The target is an RNA-binding protein from Bacteroidales, possibly a single domain of it: MDRINARKISDVLKEFLRENKLDRKFKERELMESWEEMVGRTINRSTKKIYIRERKLFVVLSSSVVRNELHMLKEEIVRKLNEKIGEEIITELVLK

The starting design is a 90-residue minibinder: SDEDRAERMIRLLQELVEVLEEYMALVEAEAEGGDPEIAEELERKEDRFIRILERLNEIIKELRFEDMSEENFRAIERLIEELEEKAESQ

Structure prediction before any mutation:
């Protein structure tokens, strides 16, 4: 018969991991790292800040030209980033 | 700062791994003999484990994973994987 205390500790740990959504936070970080790979060196150099809030990817850019180019590709970028991770992490790209 | 919070999270996760290792060793020792002193120590390790998790919950609420250094991020990722592996080995 398994020990009740050992099972309890495992259950508490699993609940901790689930409640804090650490798996999702790790996937969000991976998605943001993929931005650099996907857009290439030139566009990445114009990227000042990148973060996710409420399933939206916010990208702060230093170049209005780059911002305009990316604006035309927003839906494709969202699709490709999510495809790279294997699930829908973000629903929208917000260019600032 | 977010780096300070990440470093505190890492230290707490390291402590959590140690407590879990000690807990599992005590479970094996209790199976051998049923010493009531071991049962009391098991309860103390369980309480310590839960208290560490509570502190981790508070840090995670304020932590921005996107602002964390790669080094600290990978350290946290490795420690979580280690905890999961150890917990499943029971």
């Amino acid at each position: 018969m398994d020990r009740i205390n050992a099972r309890k500790i495992s259950d508490v740990l699993k609940e901790f991991l689930r409640e804090n959504k650490l798996d999702r936070k790790f996937k969000e970080r991976e998605l943001m790292e993929s931005w650099e790979e996907m857009v290439g060196r030139t566009i990445n150099r114009s990227t000042k800040k990148i973060y996710i809030r409420e399933r939206k990817l916010f990208v702060v850019l230093s170049s209005s030209v780059v911002r305009n180019e990316l604006h035309m590709l927003k839906e494709e970028i969202v699709r490709k980033l999510n495809e790279k991770i294997g699930e829908e992490i973000i629903t929208e790209l917000v260019l600032k | 700062s977010d780096e300070d919070r990440a470093e505190r999270m890492i230290r707490l996760l390291q402590e959590l791994v140690e407590v879990l290792e000690e807990y599992m060793a005590l479970v094996e020792a209790e199976a051998e003999g049923g010493d009531p002193e071991i049962a009391e120590e098991l309860e103390r390790k369980e309480d310590r484990f839960i208290r560490i998790l509570e502190r981790l919950n508070e840090i995670i609420k304020e932590l921005r994973f996107e602002d964390m250094s790669e080094e600290n991020f990978r350290a946290i990722e490795r420690l979580i994987e280690e905890l999961e592996e150890k917990a499943e080995s029971q």

The binder's three helices meet a largely helical site. Target Ile9, Leu13, Phe16, Leu17, Leu22 and Phe26 form a hydrophobic strip, with target Arg3 toward one end and target Arg29, Met32, Tyr51 and Arg53 facing a binder loop at the other. All structures and outcomes here come from computation, and none has been measured in an experiment. Each mutant is made from, and compared with, the best design so far, called the incumbent.

## Mutant 1: Glu70→Pro

With Glu70→Pro, the binder is predicted to bind the target more readily. Both residues only graze target Arg29, and binder Phe49 loses contact with target Leu13, so the contacts do not explain the gain. Proline may steady the start of helix 3, where its rigid ring is readily accommodated. This mutant becomes the incumbent.

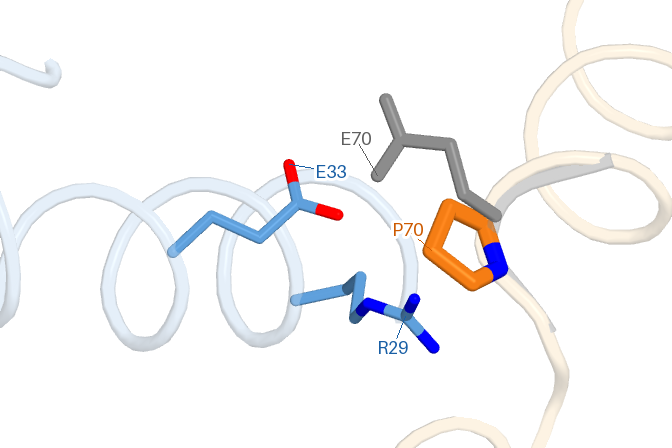
Glu70→Pro near target Arg29 and Glu33, with the old side chain gray, the new one orange and target residues blue. Each close-up shows one of several predicted models, with close polar atoms joined by dashes; the text follows the consensus of the predictions, so the two can differ.

## Mutant 2: Met24→Leu

The Met24→Leu form is expected to grip the target about as tightly as the incumbent. Methionine on helix 1 rests against target Ala6, whereas the shorter, branched leucine finds no steady partner. That contact appears dispensable, and the edit is not kept.

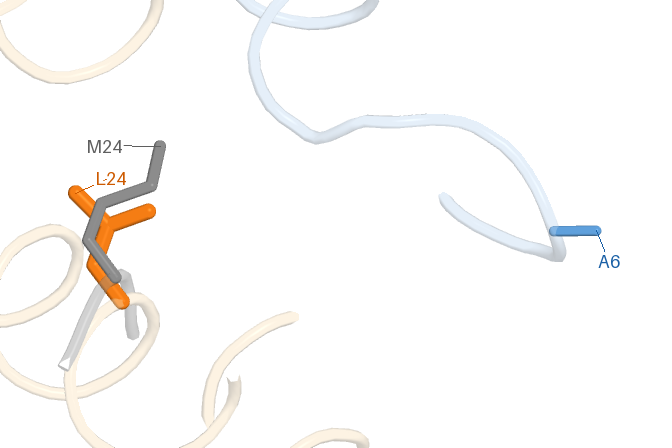
Met24→Leu beside target Ala6.

## Mutant 3: Asn57→Gly

The result for Asn57→Gly is that predicted binding improves. Asparagine on helix 2 lies against target Phe16 and hydrogen-bonds to target Asn20, while glycine hardly reaches either. Binder Ile60, however, gains contact with target Lys25. Removing the side chain may let the neighbouring surfaces settle together, outweighing the lost bond. The edit is carried forward.

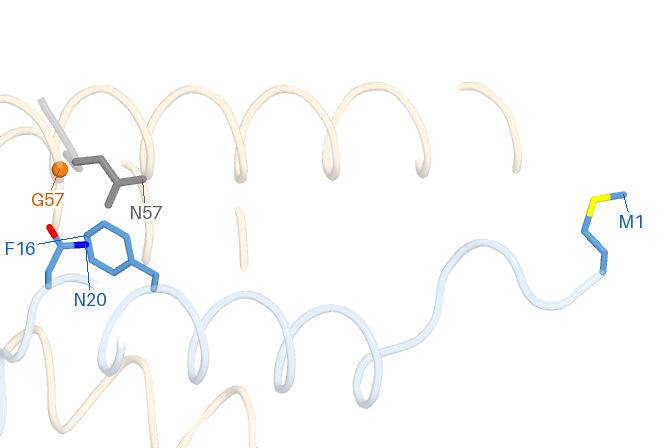
Asn57→Gly with target Met1, Phe16 and Asn20.

## Mutant 4: Leu20→Met

Next to the incumbent, the Leu20→Met mutant is modelled to bind about equally well. Leucine on helix 1 sits against target Ile9; the more flexible methionine only brushes target Ile9, Ser10 and Leu13. The wider, lighter contact brings no evident advantage, and leucine stays.

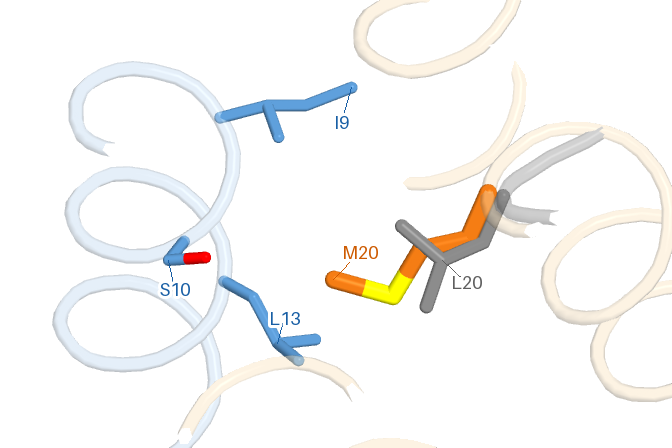
Leu20→Met with target Ile9, Ser10 and Leu13.

## Mutant 5: Glu46→Gln, Glu77→Pro, Ile80→Leu, Glu88→Ile

For these four edits together, computed binding is far lower. Gln46 on helix 2 gives up contact with target Ile4 and skims target Asn5, Lys8 and Ile9. On helix 3, Pro77 removes a negative charge near target Glu30 and meets target Phe26, while Leu80 keeps target Phe26 but loses Leu17. Ile88 forfeits the salt bridge to target Lys14, and the one between binder Arg74 and target Glu33 also disappears.

A proline inside helix 3 may distort it, although no single edit can be blamed. The set is discarded.

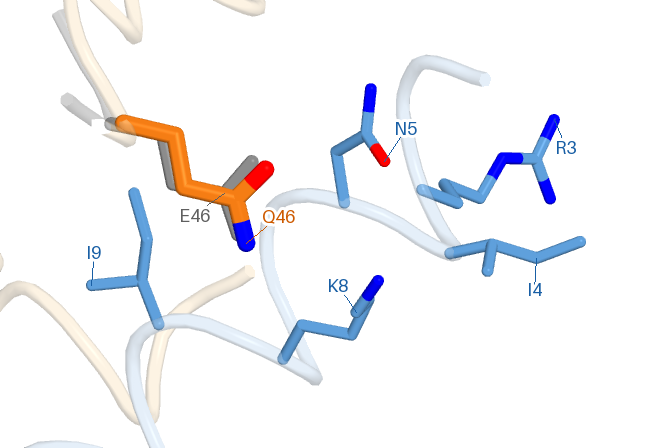
Glu46→Gln with target Arg3, Ile4, Asn5, Lys8 and Ile9.

## Mutant 6: Asp35→Thr, Glu77→Arg, Ile80→Val, Glu84→Lys

Carrying these four edits, the binder is predicted to bind more readily. Where binder Glu77 sits close to the like-charged target Glu30, Arg77 forms a salt bridge with it and lies against target Phe26. Binder Phe73 also gains contact with target Glu30. Further along helix 3, the smaller Val80 keeps target Phe26 but releases target Leu17, which Lys84 touches as the glutamate did. Loop position 35 has no steady contact in either form.

Turning repulsion into attraction is a plausible cause, but Arg77 is not tested alone. All four edits enter the incumbent.

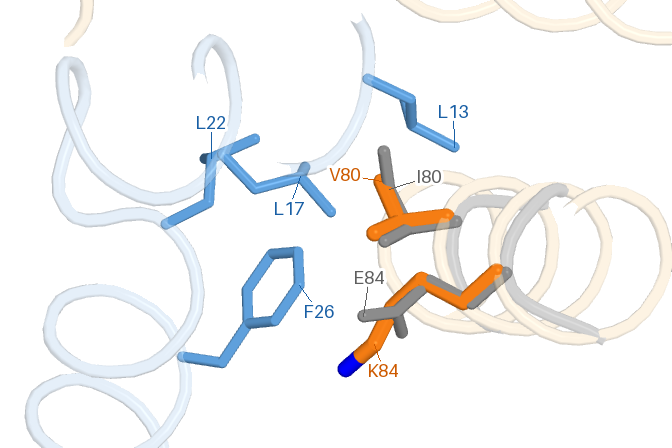
Ile80→Val and Glu84→Lys with target Leu13, Leu17, Leu22 and Phe26.

## Mutant 7: Glu46→Ala

The Glu46→Ala form grips the target about as tightly in the prediction. In the current incumbent, Glu46 forms a salt bridge with target Arg3; alanine touches target Ile4 instead. Binder Glu30 and Leu42 also lose target Arg3, and binder Glu88 loses target Lys14. These interactions seem to add little net benefit. The incumbent stands.

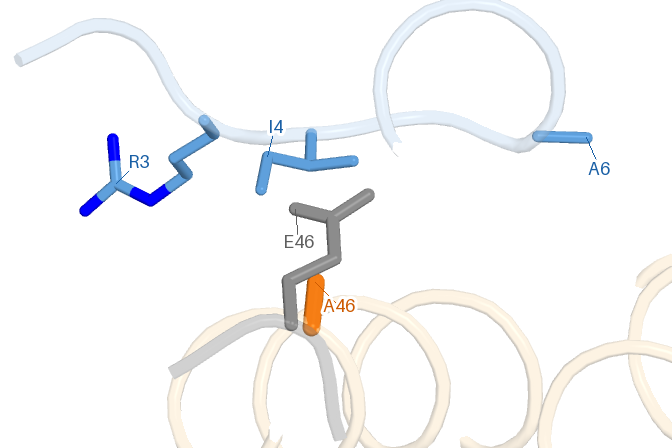
Glu46→Ala with target Arg3, Ile4 and Ala6.

## Mutant 8: Leu53→Trp, Arg64→Tyr, Phe65→Asp, Pro70→Trp

With this combination, predicted binding deteriorates sharply. The mutant cannot be placed reliably on the target, so only the old contacts offer clues. Binder Leu53 rests on target Phe16, and loop residue Phe65 nestles among target Leu22, Lys25 and Phe26 while its backbone hydrogen-bonds to target Arg29. Binder Arg64 lies near target Arg53, and Pro70 is peripheral.

Aspartate would put a charge into a largely hydrophobic patch, and tryptophan at 53 might crowd it, but the effects cannot be separated. None of the edits is kept.

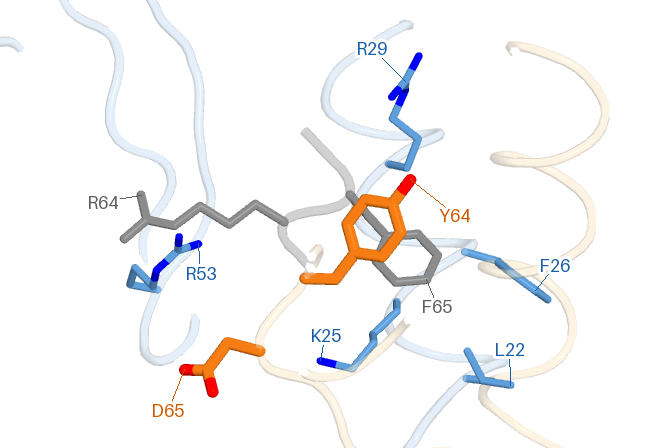
Phe65→Asp and Arg64→Tyr laid onto the incumbent's pose, with target Leu22, Lys25, Phe26, Arg29 and Arg53.

## Mutant 9: Glu40→Ala, Leu42→Ile, Glu43→Arg, Glu46→Gln

Compared with the incumbent, this helix 2 mutant is expected to bind about equally well. Position 40 remains off the interface, and Arg43 loses a faint contact with target Met1. Target Arg3 parts from binder positions 30, 42 and 46, while Gln46 settles against target Ile4 and Ile9. The target's N-terminal segment appears to accept alternative arrangements. The edits are not adopted.

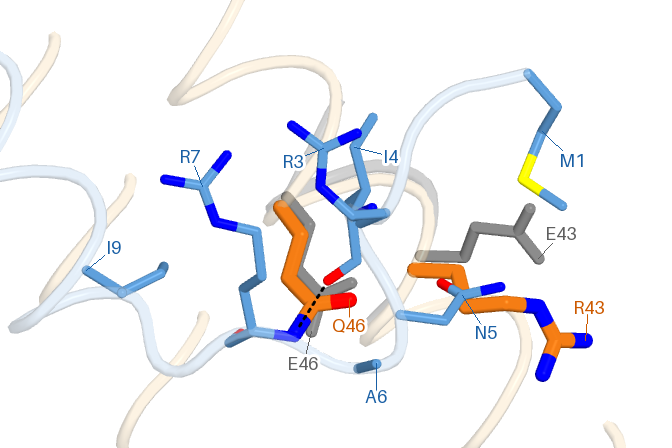
Glu46→Gln and Glu43→Arg with target residues including Met1, Arg3, Ile4 and Ile9.

## Mutant 10: Ser69→Lys

For Ser69→Lys, modelled binding is essentially steady. Either loop residue makes only glancing contact with target Arg29, so the added charge finds no partner on the target. Binder Glu30 and Leu42 lose target Arg3 without apparent cost, and serine is retained.

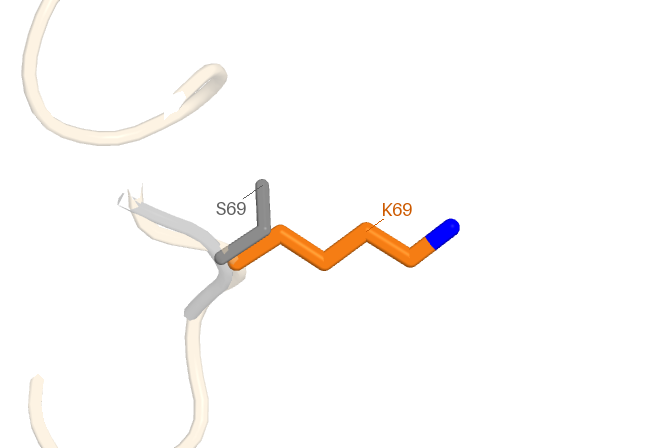
Ser69→Lys, with no target residue close enough to be drawn.

## Mutant 11: Glu46→Tyr

With Glu46→Tyr, the binder is predicted to bind much as before. Tyrosine lies against target Ala6, Arg7 and Ile9 and hydrogen-bonds to the backbone of that arginine. In exchange, the glutamate's salt bridge to target Arg3 goes, as does the contact of binder Leu42 with that residue. Since alanine fares similarly, side-chain size seems to matter little here. Glu46 stays.

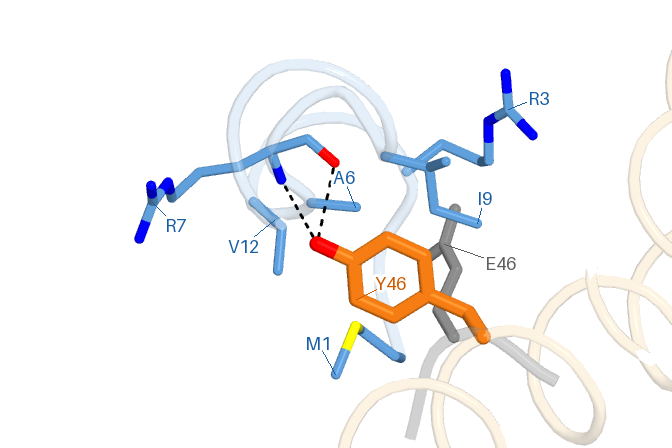
Glu46→Tyr with target residues including Arg3, Ala6, Arg7 and Ile9.

## Mutant 12: Glu40→Arg

The Glu40→Arg form is computed to hold the target about as tightly as the incumbent. Neither side chain makes a steady contact from this helix 2 position, which probably explains why charge reversal is tolerated. Binder Glu30 and Leu42 again release target Arg3. The edit is left out.

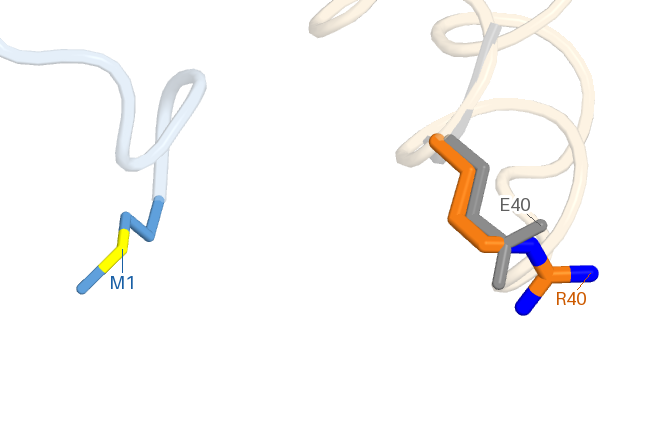
Glu40→Arg with target Met1.

## Mutant 13: Phe49→Ile, Ile60→Asp, Ile76→Gln, Val80→Tyr

Under these four edits, predicted binding deteriorates severely, and no dependable arrangement of the complex emerges. In the incumbent, Phe49 covers target Ile9 and Leu13, and Ile60 contacts target Phe16, Asn20, Leu22 and Lys25. Binder Ile76 and Val80 both lean on target Phe26.

Aspartate and glutamine are costly to bury against such a surface, isoleucine offers less area than phenylalanine, and tyrosine may not fit in valine's space. Any of these could contribute, and the set is rejected.

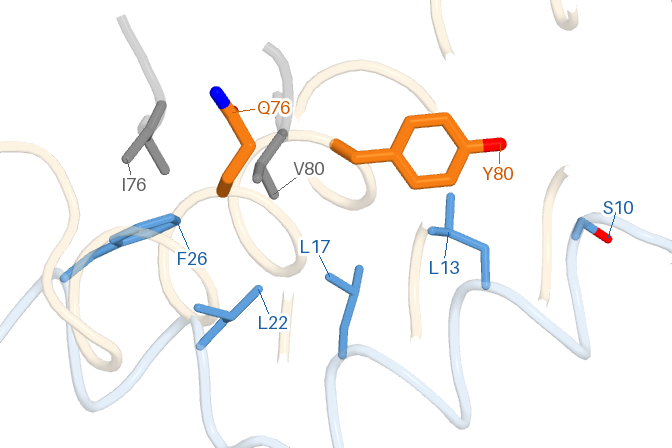
Val80→Tyr and Ile76→Gln laid onto the incumbent's pose, with target Ser10, Leu13, Leu17, Leu22 and Phe26.

## Mutant 14: Ala39→Arg

Next to the incumbent, the Ala39→Arg mutant is predicted to bind about equally well. Alanine on helix 2 scarcely reaches target Met1 and Arg3. The longer arginine makes fuller contact with target Met1, while binder Glu30 and Leu42 lose target Arg3. The exchange appears neutral and is not carried forward.

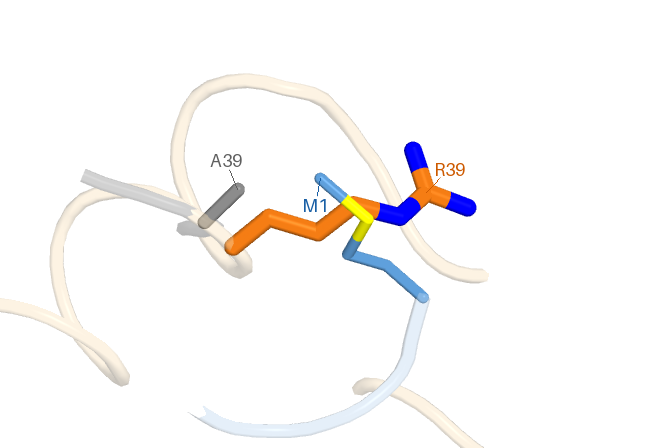
Ala39→Arg beside target Met1.

## Mutant 15: Glu30→Arg, Glu66→Val, Leu83→Val, Gln90→Asp

For this set, computed binding is lower. Arg30 on helix 1 loses the salt bridge to target Arg3. In the loop, Val66 keeps target Met32 and adds Ile50, but gives up target Tyr51 and the salt bridge to target Arg53. Val83 on helix 3 firms up a light contact with target Leu13. Terminal Asp90, replacing a glutamine that only grazes target Ser10, touches target Lys8 and hydrogen-bonds to the target backbone at Ile9 and Ser10.

Because other mutants shed the bridge to target Arg3 harmlessly, position 66 is a likelier cause, though it is not isolated here. The incumbent is unchanged.

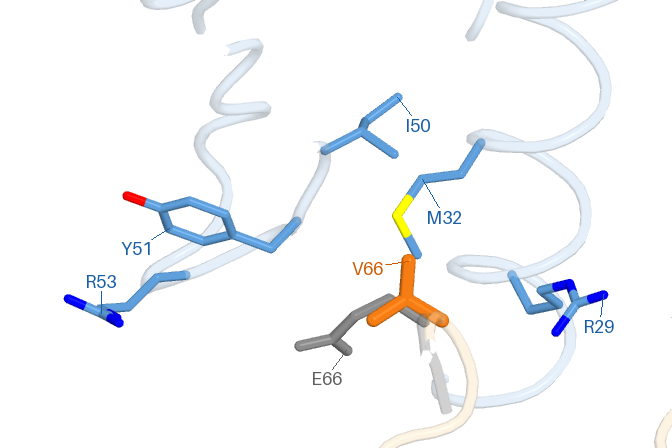
Glu66→Val with target Arg29, Met32, Ile50, Tyr51 and Arg53.

## Mutant 16: Glu88→Asp

With Glu88→Asp, the binder is expected to bind roughly as before. The shorter acid on helix 3 preserves the salt bridge to target Lys14 and adds a hydrogen bond to target Ser10. Binder Tyr23 and Met24 also pick up target Asn5 and Ala6, respectively. The added contacts yield no clear gain, and the edit is not kept.

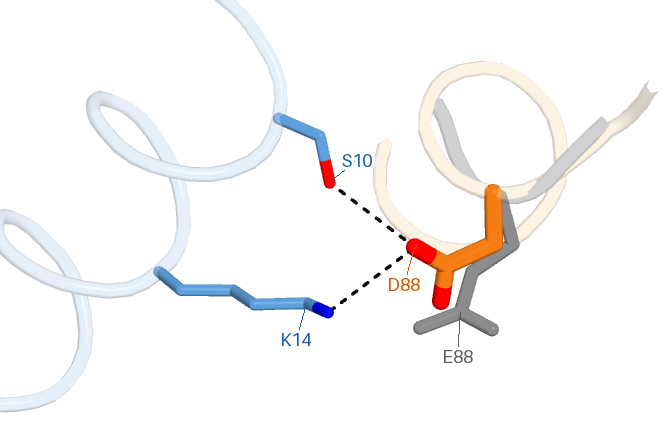
Glu88→Asp with target Ser10 and Lys14.

## Mutant 17: Glu66→Phe

The Glu66→Phe form is predicted to grip the target less tightly. Phenylalanine retains target Met32 but loses target Tyr51 and the salt bridge to target Arg53, as valine does. Binder Arg64 moves away from that like-charged arginine without rescuing the design, and binder Glu30 and Leu42 lose target Arg3. This single edit supports the inference that position 66 benefits from an acid, and glutamate stays.

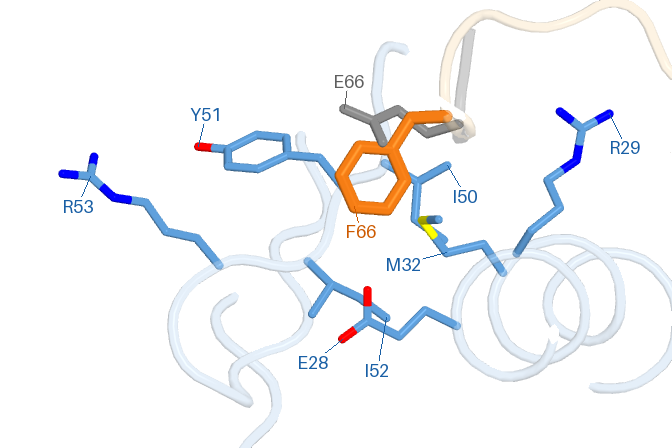
Glu66→Phe with target residues including Met32, Tyr51 and Arg53.

## The best design and what the target favors

Mutant 6 is the best overall, with predicted binding far better than that of the starting design. It carries Asp35→Thr, Asn57→Gly, Glu70→Pro, Glu77→Arg, Ile80→Val and Glu84→Lys.

Its sequence is: SDEDRAERMIRLLQELVEVLEEYMALVEAEAEGGTPEIAEELERKEDRFIRILERLGEIIKELRFEDMSPENFRAIRRLVEELKEKAESQ

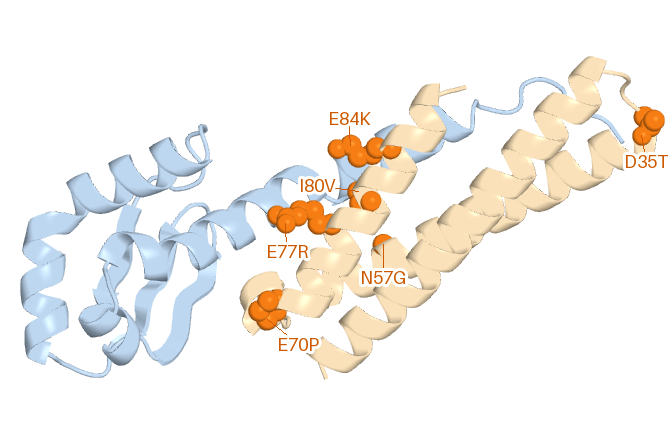
The final complex, with the target pale blue, the binder pale orange and side chains that differ from the start as orange spheres.

The predictions favor a nonpolar face over the target's hydrophobic strip. Binder Phe49 covers target Ile9 and Leu13; binder Leu53, Leu56 and Ile60 meet target Phe16; and binder Phe65, Phe73, Ile76 and Val80 gather around target Phe26. Proline at binder position 70 and glycine at 57 each help, perhaps by adjusting the backbone or the fit.

Beside the strip, the predictions favor complementary charges: glutamate at binder position 66 facing target Arg53 and, less certainly, arginine at 77 facing target Glu30. Contacts with the target's N-terminal segment can be exchanged with little effect.

The changes to avoid are hydrophobic replacements for binder Glu66 and, on the evidence of combined edits only, proline within helix 3 and charged, polar or oversized substitutes in the nonpolar face.